# Side-chain swaps in a minibinder against a SET domain-containing protein

The target is a SET domain-containing protein from Peribacillus simplex.

Target sequence: MIHPDTEIRFVNEKIGVGIFATKMIPKGTIIWALDDLDIILEEDEIESLDIVRREIVYKYAYLNDDDRYVLCWDHARYMNHSFSPNVVSTVYEIEFASRDILPGEQITCDYASLGIDEPFECEPEEGTSSTVVMPDDYLHRYKEWDQLAREIQTIESSRPAAASSDSTGVRRQGKRDCRGTCRAGFLYYAL

Starting binder sequence: MSDADDYFDAEDDYNEHAIAHLRRLLGEILDDDDPDEEQFPEADFLRDLVDDYSERQEERRRERR

Folding the sequences together gives this model.
Amino acid sequence: MIHPDTEIRFVNEKIGVGIFATKMIPKGTIIWALDDLDIILEEDEIESLDIVRREIVYKYAYLNDDDRYVLCWDHARYMNHSFSPNVVSTVYEIEFASRDILPGEQITCDYASLGIDEPFECEPEEGTSSTVVMPDDYLHRYKEWDQLAREIQTIESSRPAAASSDSTGVRRQGKRDCRGTCRAGFLYYAL
Amino acid sequence: MSDADDYFDAEDDYNEHAIAHLRRLLGEILDDDDPDEEQFPEADFLRDLVDDYSERQEERRRERR
Repeated sequence: MIHPDTEIRFVNEKIGVGIFATKMIPKGTIIWALDDLDIILEEDEIESLDIVRREIVYKYAYLNDDDRYVLCWDHARYMNHSFSPNVVSTVYEIEFASRDILPGEQITCDYASLGIDEPFECEPEEGTSSTVVMPDDYLHRYKEWDQLAREIQTIESSRPAAASSDSTGVRRQGKRDCRGTCRAGFLYYAL
Repeated sequence: MSDADDYFDAEDDYNEHAIAHLRRLLGEILDDDDPDEEQFPEADFLRDLVDDYSERQEERRRERR
């Protein structure tokens, strides 16, 4: 379910529609969380659909950490990509505002942080030369996303003891290298 | 009695849904039978996040009253 202080608006002819904030949304606000009205489909279920519904599912659904397709029931499905997003996505099926989002601002996420299995071509953005999101971009960008997720936690960012006492911080062992495990997610990759 | 106490606030319902989702995820991690996982960074992160978000929701309700 997407945050209620959002609406769809027209972006341009190439992109179509996007999600826009109707009020100020503070940093750390949960923008979207998986709910029981969202549709979760296995690939074989999608392939059994008629061509019209199959095309819609593949257009709007994302691939989660369990290799299932999640189709958002609400207008969250229209969230567009940005290389400079205001949302950080996690493997816990929740998305946060990574900074304050002003009224009228488009709400965006980095599709590289989602489960994509094909290159995604996108419109040029100011401040980057990249026009393609690659499926393996997470291998060298996950630390950036994990840092953004930590910065929304007042306890971790304001507690020098957690950071300064980390001389033995790895006693929480053993998951720092768990690439490809469904449980660990992007946050685990940074820790 | 004013209708303010019966007022539906979509943001309140949304925030309760989000908190419930976070608590469910935390419960799933803690139900793992690995005895060393009680100190896992994921559990600490989700616990802190539930606490922070619950406090923000509580403060928001006070400001409305």

Every structure and outcome here is a computed prediction, and none rests on a binding measurement.

## Variant 1: Y14F

Y14F is predicted to stabilize the complex. In the binder's first helix, Y14 lies against target M1, I2, H3, P4 and I30 and hydrogen-bonds to the backbone of target I30, I31 and W32. Phenylalanine gives up those bonds but keeps the packing and extends it to I31 and W32. This largely nonpolar site may suit a plain ring better than one bearing a hydroxyl. The variant becomes the running best.

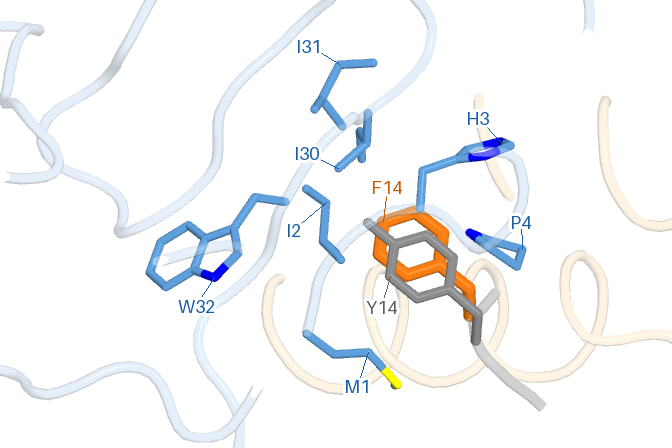
Y14F among target M1 to P4 and I30 to W32, with the old side chain gray, the new one orange and the target's residues blue. Each close-up shows one of several predicted models, with close polar atoms joined by dashes; the description keeps to bonds found in a majority of the models.

## Variant 2: E11H, H21I and L22M

Together these swaps underperform the running best in silico. Beforehand, binder E11 touches target H3, binder H21 meets target L34 and hydrogen-bonds to the Y92 backbone, and binder L22 rests on target I94. Isoleucine cannot make that side-chain hydrogen bond, but the variant has no reliable docked arrangement, so its contacts cannot be interpreted. All three swaps are dropped.

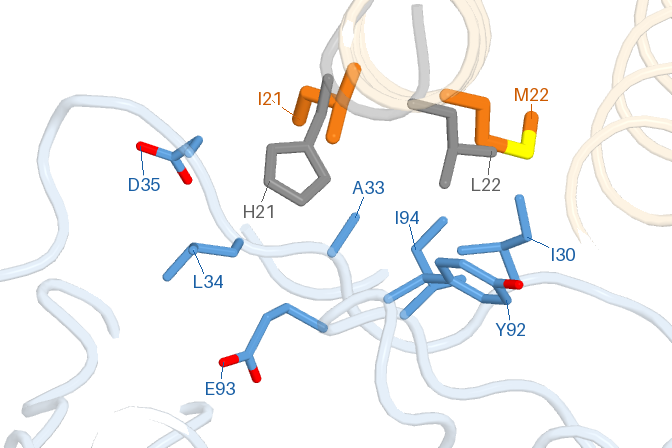
H21I and L22M near target L34, Y92, E93 and I94.

## Variant 3: E11Q and E38K

The pair leaves predicted stability essentially unchanged. Binder Q11 removes a negative charge near target D5, hydrogen-bonds to target H3 and touches P4. Binder position 38 has no lasting contact as either glutamate or lysine. The binder repositions, gaining a salt bridge from its D52 to target R159 but losing the bond from its D48 to target Q153. Gains and losses may cancel, and neither swap is kept.

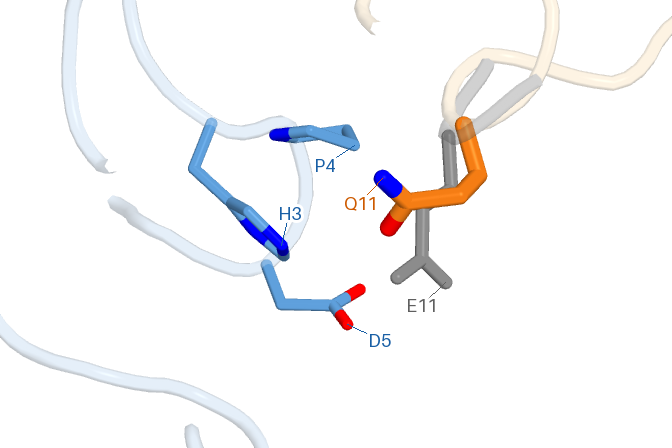
E11Q beside target H3, P4 and D5.

## Variant 4: E11H, H17L and R56Y

This combination is predicted to destabilize the complex. Binder H11 hydrogen-bonds to target D5, replacing a likely repulsion. However, binder L17, while still touching target M1 and D35, loses histidine's bond to the L34 backbone. Binder Y56 leans on target R159 and gives up arginine's bond to target T29. The lost bonds may outweigh the new one, though the binder also moves and no swap is isolated. The running best stands.

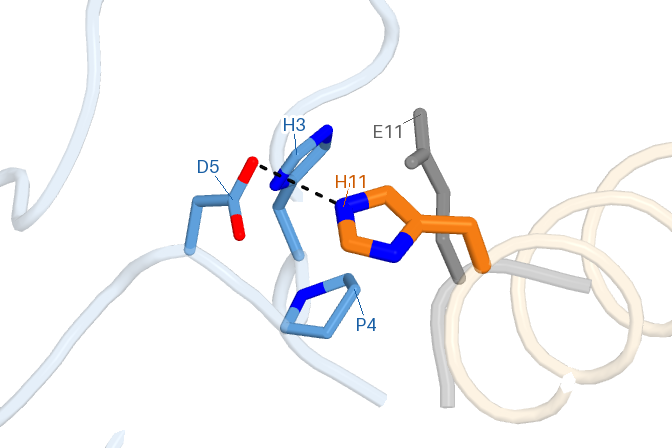
E11H near target H3, P4 and D5, with the old binder superimposed on the new pose.

## Variant 5: E38D and P41F

In silico, this pair outperforms the running best. Both positions lie early in the binder's second helix. D38 touches target R172, a good charge match, where E38 had no stable partner. F41 loses proline's contact with target V170 and finds no regular replacement, although removing a proline may steady the helix. As the binder resettles, its E42 hydrogen-bonds to target Y92, and its Y53 trades target T29 and the I30 backbone for G28 and F96. The credit cannot be divided, and both swaps are carried forward.

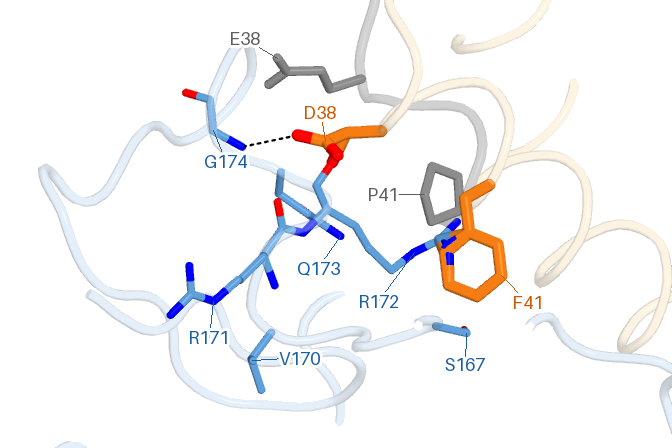
P41F and E38D beside target S167 and V170 to G174.

## Variant 6: H21R and F40P

These swaps are predicted to destabilize the complex strongly. Binder R21 keeps histidine's contact with target L34 and its bond to the Y92 backbone, and forms a salt bridge with target E93. Binder position 40 has no persistent partner before or after. Despite the salt bridge, the binder shifts and its F14 loses target I31 and W32. Neither swap is retained.

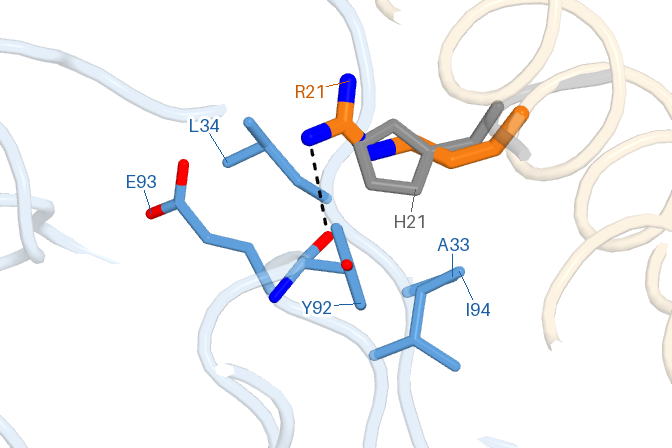
H21R among target A33, L34 and Y92 to I94.

## Variant 7: H21R

Alone, H21R underperforms in silico. Arginine still touches target L34, hydrogen-bonds to the Y92 backbone and adds contact with I94. It loses histidine's packing against target E93 and the bond to that residue's backbone, and no salt bridge appears. A compact ring probably fits here better than a long, flexible, charged chain, and H21 stays.

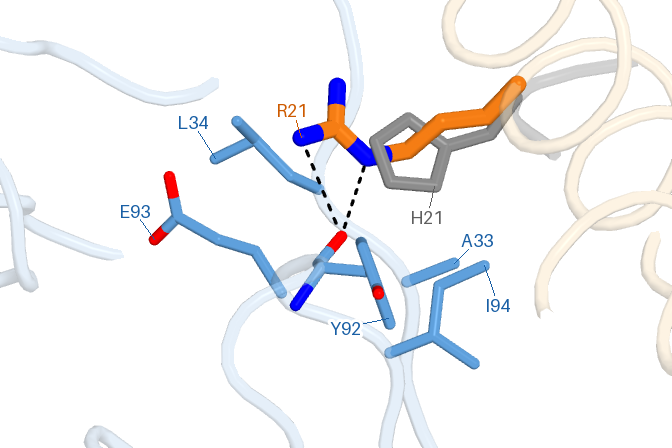
H21R beside target A33, L34 and Y92 to I94.

## Variant 8: H17F, D34E and P35E

A large predicted destabilization follows these swaps. Binder F17 keeps target M1 and D35 and adds A33, but cannot make histidine's bond to the L34 backbone. Nearby, binder F14 loses target I31 and W32. Binder loop positions 34 and 35 make no sustained contact in either form, so any effect from them is probably indirect. The set is discarded.

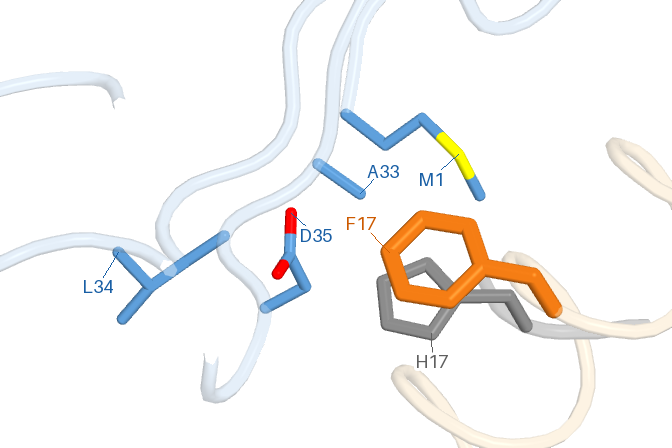
H17F beside target M1, A33, L34 and D35.

## Variant 9: F40P

On its own, F40P underperforms by a wide margin in silico. Neither side chain holds a contact with the target, yet the binder moves. Its E42 loses the bond to target Y92, and its Y53 leaves target G28 and F96 for the I30 backbone. Proline lacks a backbone NH and may distort the start of the second helix, displacing residues farther along. F40 remains.

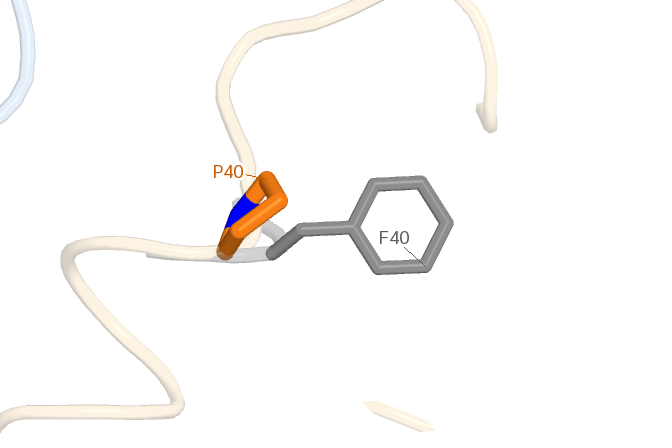
F40P, with the old binder superimposed on the new pose and no target residue near enough to draw.

## Variant 10: D48G

D48G performs on a par with the running best in silico. Binder D48 only grazes target Q153, and glycine is similarly marginal against Q153 and I155. New contacts appear elsewhere, including binder F45 with target Y188, without a net benefit. The aspartate side chain seems to contribute little in this pose, and the swap is not adopted.

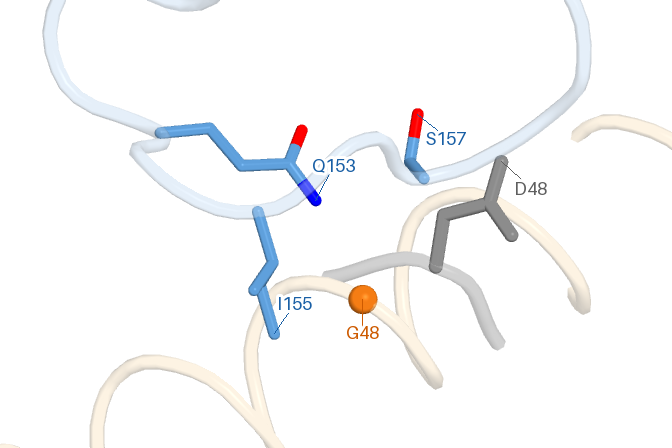
D48G near target Q153, I155 and S157.

## Variant 11: A10P and F40P

The pair is predicted to destabilize the complex. Binder P10 touches target P4, as alanine does, while binder P40 has no regular partner. Binder E42 and Y53 lose the same contacts as with F40P alone. The setback is smaller this time, which suggests that A10P compensates in part, though the contacts do not show how. The running best is unchanged.

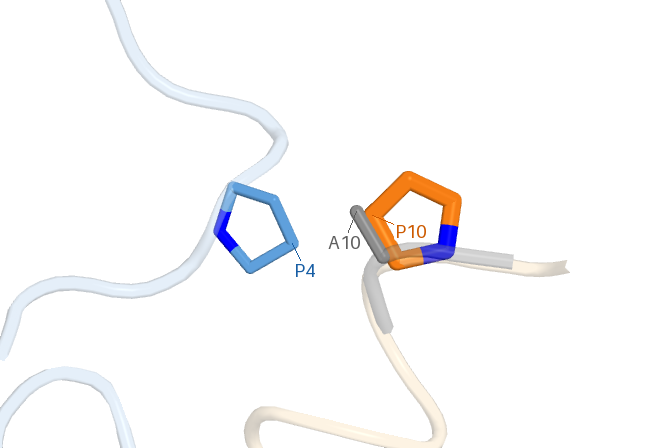
A10P against target P4.

## Variant 12: H17F and P35E

This variant falls far short in silico, underperforming the running best. Binder F17 again gains target A33 and loses the bond to the L34 backbone, and binder F14 again loses target I31 and W32. Binder E35 does not engage the target. D34E is therefore not needed for the large loss seen in variant 8, and both swaps are dropped.

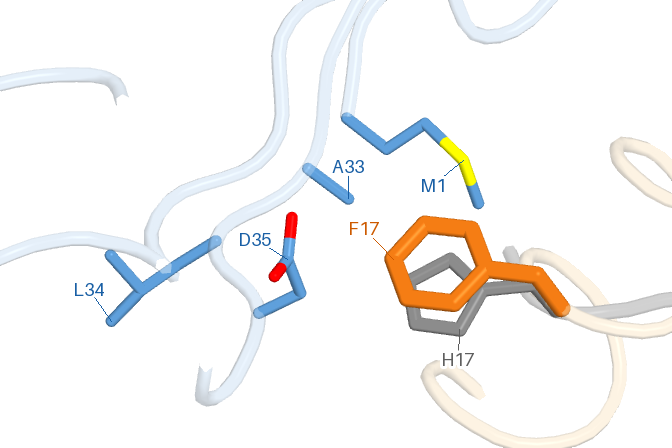
H17F near target M1, A33, L34 and D35.

## Variant 13: A10P, E11M and L46F

Together these swaps are predicted to stabilize the complex substantially. Binder P10 stays against target P4. Binder M11 gives up glutamate's hydrogen bond to target H3, but covers both H3 and P4 and brings no negative charge near D5. Binder F46 replaces leucine against target Y92, pairing two aromatic rings.

The binder also adjusts its position, bringing its H21 to target I94, its F41 to target Q153 and its F45 to target F96, while its F14 loses target W32. Better nonpolar packing on both helices is a plausible cause, but no single swap can claim the gain. This variant is the new running best.

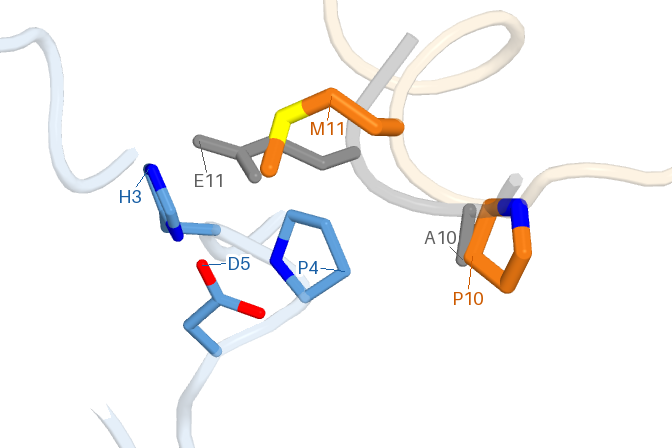
E11M and A10P beside target H3, P4 and D5.

## Variant 14: H17F and Q39L

The computed effect is a strong destabilization. Binder F17 adds target A33 to histidine's contacts with M1 and D35, and binder position 39 has no lasting partner as glutamine or leucine. In the altered pose, binder F14 loses target I31 and binder H21 loses its bond to the target Y92 backbone. Neither swap is carried forward.

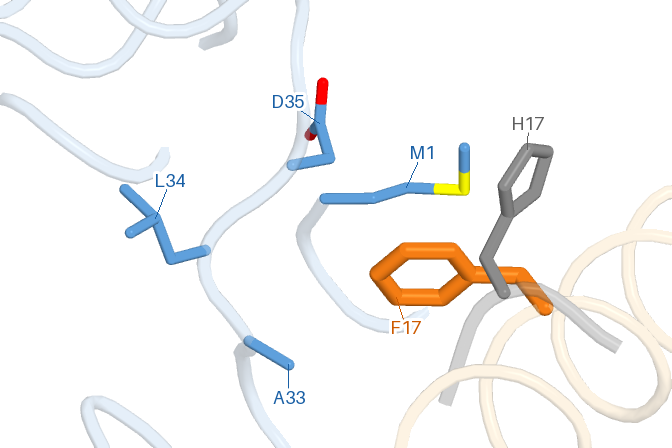
H17F among target M1, A33, L34 and D35.

## Variant 15: A18I and F40P

These two swaps underperform in silico. Binder I18 makes firm contact with target I30, which alanine only brushes, and binder position 40 stays at the fringe of the interface. Meanwhile binder F14 loses target I31, binder H21 loses its bond to the target Y92 backbone, and binder L22 loses target I94. Isoleucine may crowd its neighbors, but F40P is already unfavorable alone, so the role of A18I is unresolved. The running best holds.

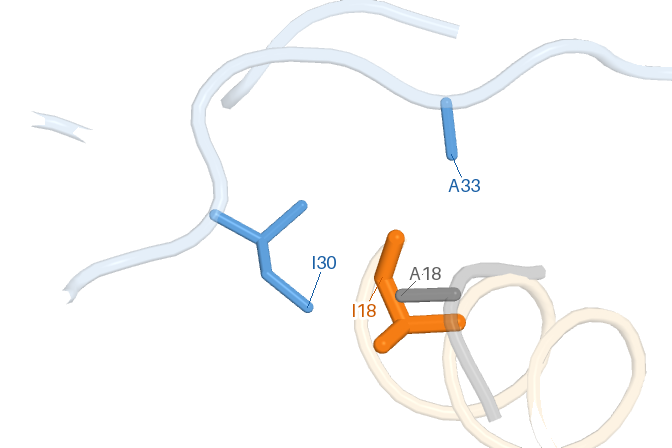
A18I beside target I30 and A33.

## Variant 16: E42D, F45L and D48N

This set is predicted to destabilize the complex severely. Beforehand, binder E42 hydrogen-bonds to target Y92, binder F45 nestles among target F96, I152, Q153 and E156, and binder D48 touches target E156. Afterward, the binder moves, its D42 merely skims target S167, and its L45 and N48 have no stable contacts. The shorter acid and the missing ring are likely causes, although neither is tested alone. All three swaps are discarded.

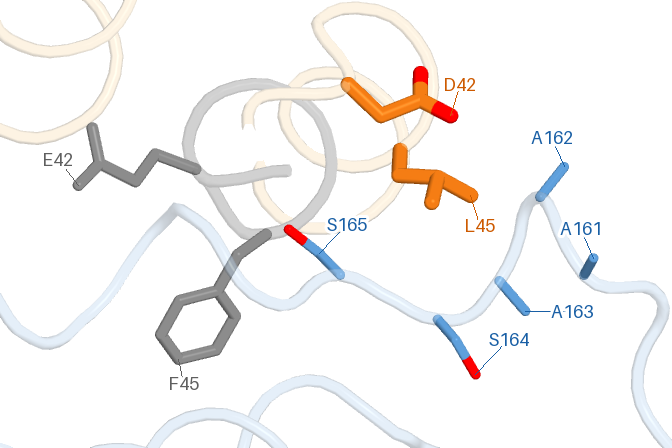
F45L and E42D near target A161 to S165, with the old binder superimposed on the new pose.

## Variant 17: H17F

By itself, H17F greatly underperforms in silico. The ring again adds target A33, while binder F14 loses target I31, binder H21 its bond to the target Y92 backbone, and binder L22 target I94. H17 has no bond to target L34 in the running best, so losing that bond cannot be the whole explanation. Every H17F variant separates binder F14 from target I31, suggesting that the larger ring unseats the first helix. H17 stays.

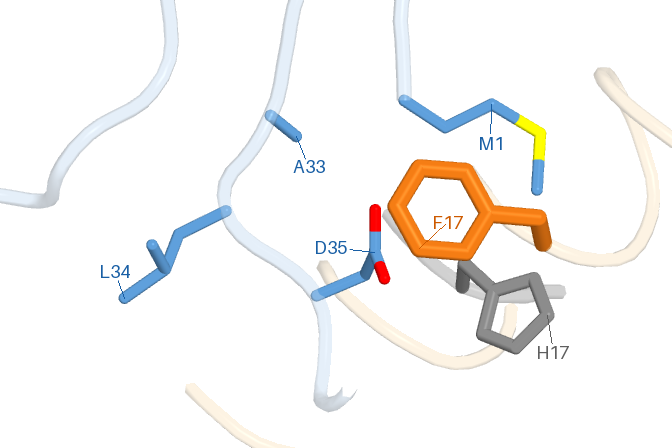
H17F next to target M1, A33, L34 and D35.

## Variant 18: H21R, Q39L and F40P

A large destabilization is predicted for this combination. Binder R21 reproduces histidine's contacts with target L34, I94 and the Y92 backbone, and binder L39 and P40 contribute almost no contact. The binder shifts and its D52 loses target E156. These changes hardly explain the size of the loss, but H21R and F40P are each unfavorable alone. The swaps are not kept.

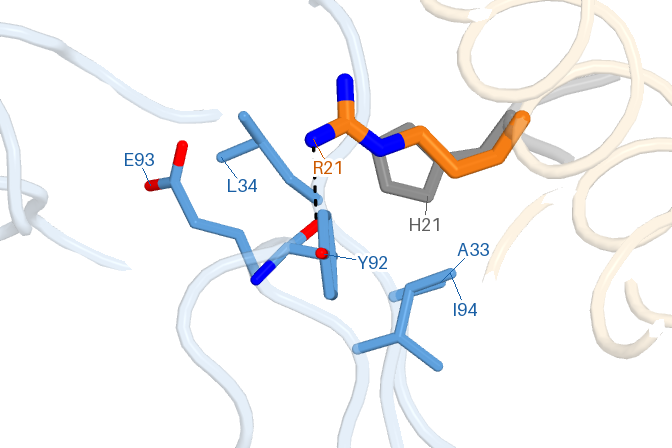
H21R near target A33, L34 and Y92 to I94.

## The final design

The overall best is variant 13, which carries A10P, E11M, Y14F, E38D, P41F and L46F. It far outperforms the starting binder in silico, and its interface is predicted with confidence.

Final binder sequence: MSDADDYFDPMDDFNEHAIAHLRRLLGEILDDDDPDEDQFFEADFFRDLVDDYSERQEERRRERR

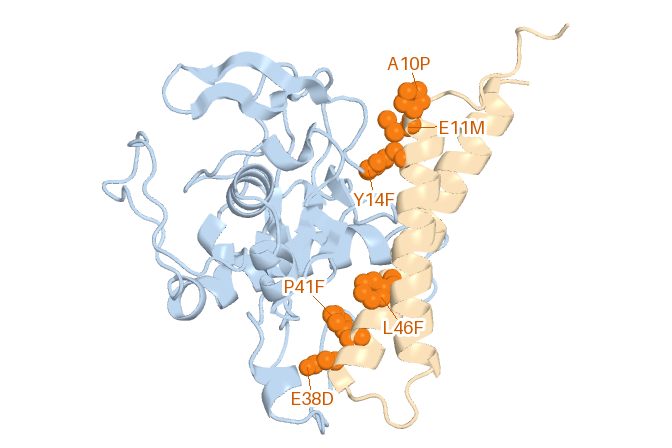
The whole final complex, with the target pale blue, the binder pale orange and the side chains that differ from the start as orange spheres.

## What the predictions favor

On the binder's first helix, the predictions favor nonpolar cover for the target's N-terminal residues. Phenylalanine at 14 reaches target M1 to P4, I30 and I31, and proline at 10 and methionine at 11, adopted as part of a group, meet target P4. Histidine is preferred to phenylalanine at 17, beside target M1 and D35, and to arginine at 21, where it bonds to the target Y92 backbone. Binder L22 adds nonpolar contact with target I94.

On the second helix, the best model uses aromatic rings: binder F45 against target F96 and I152, F46 against target Y92, F41 against target Q153, and Y53 at target I30. Binder L49 also covers target F96. Binder E42 hydrogen-bonds to target Y92, and binder D52 and E55 form salt bridges with target R159, although these residues are not tested individually.

The predictions argue against H17F, H21R, proline at binder position 40, and the combined E42D, F45L and D48N swaps. An added contact is of little use here when it displaces neighboring ones, and even a position with almost no target contact can matter, probably through the shape of its helix.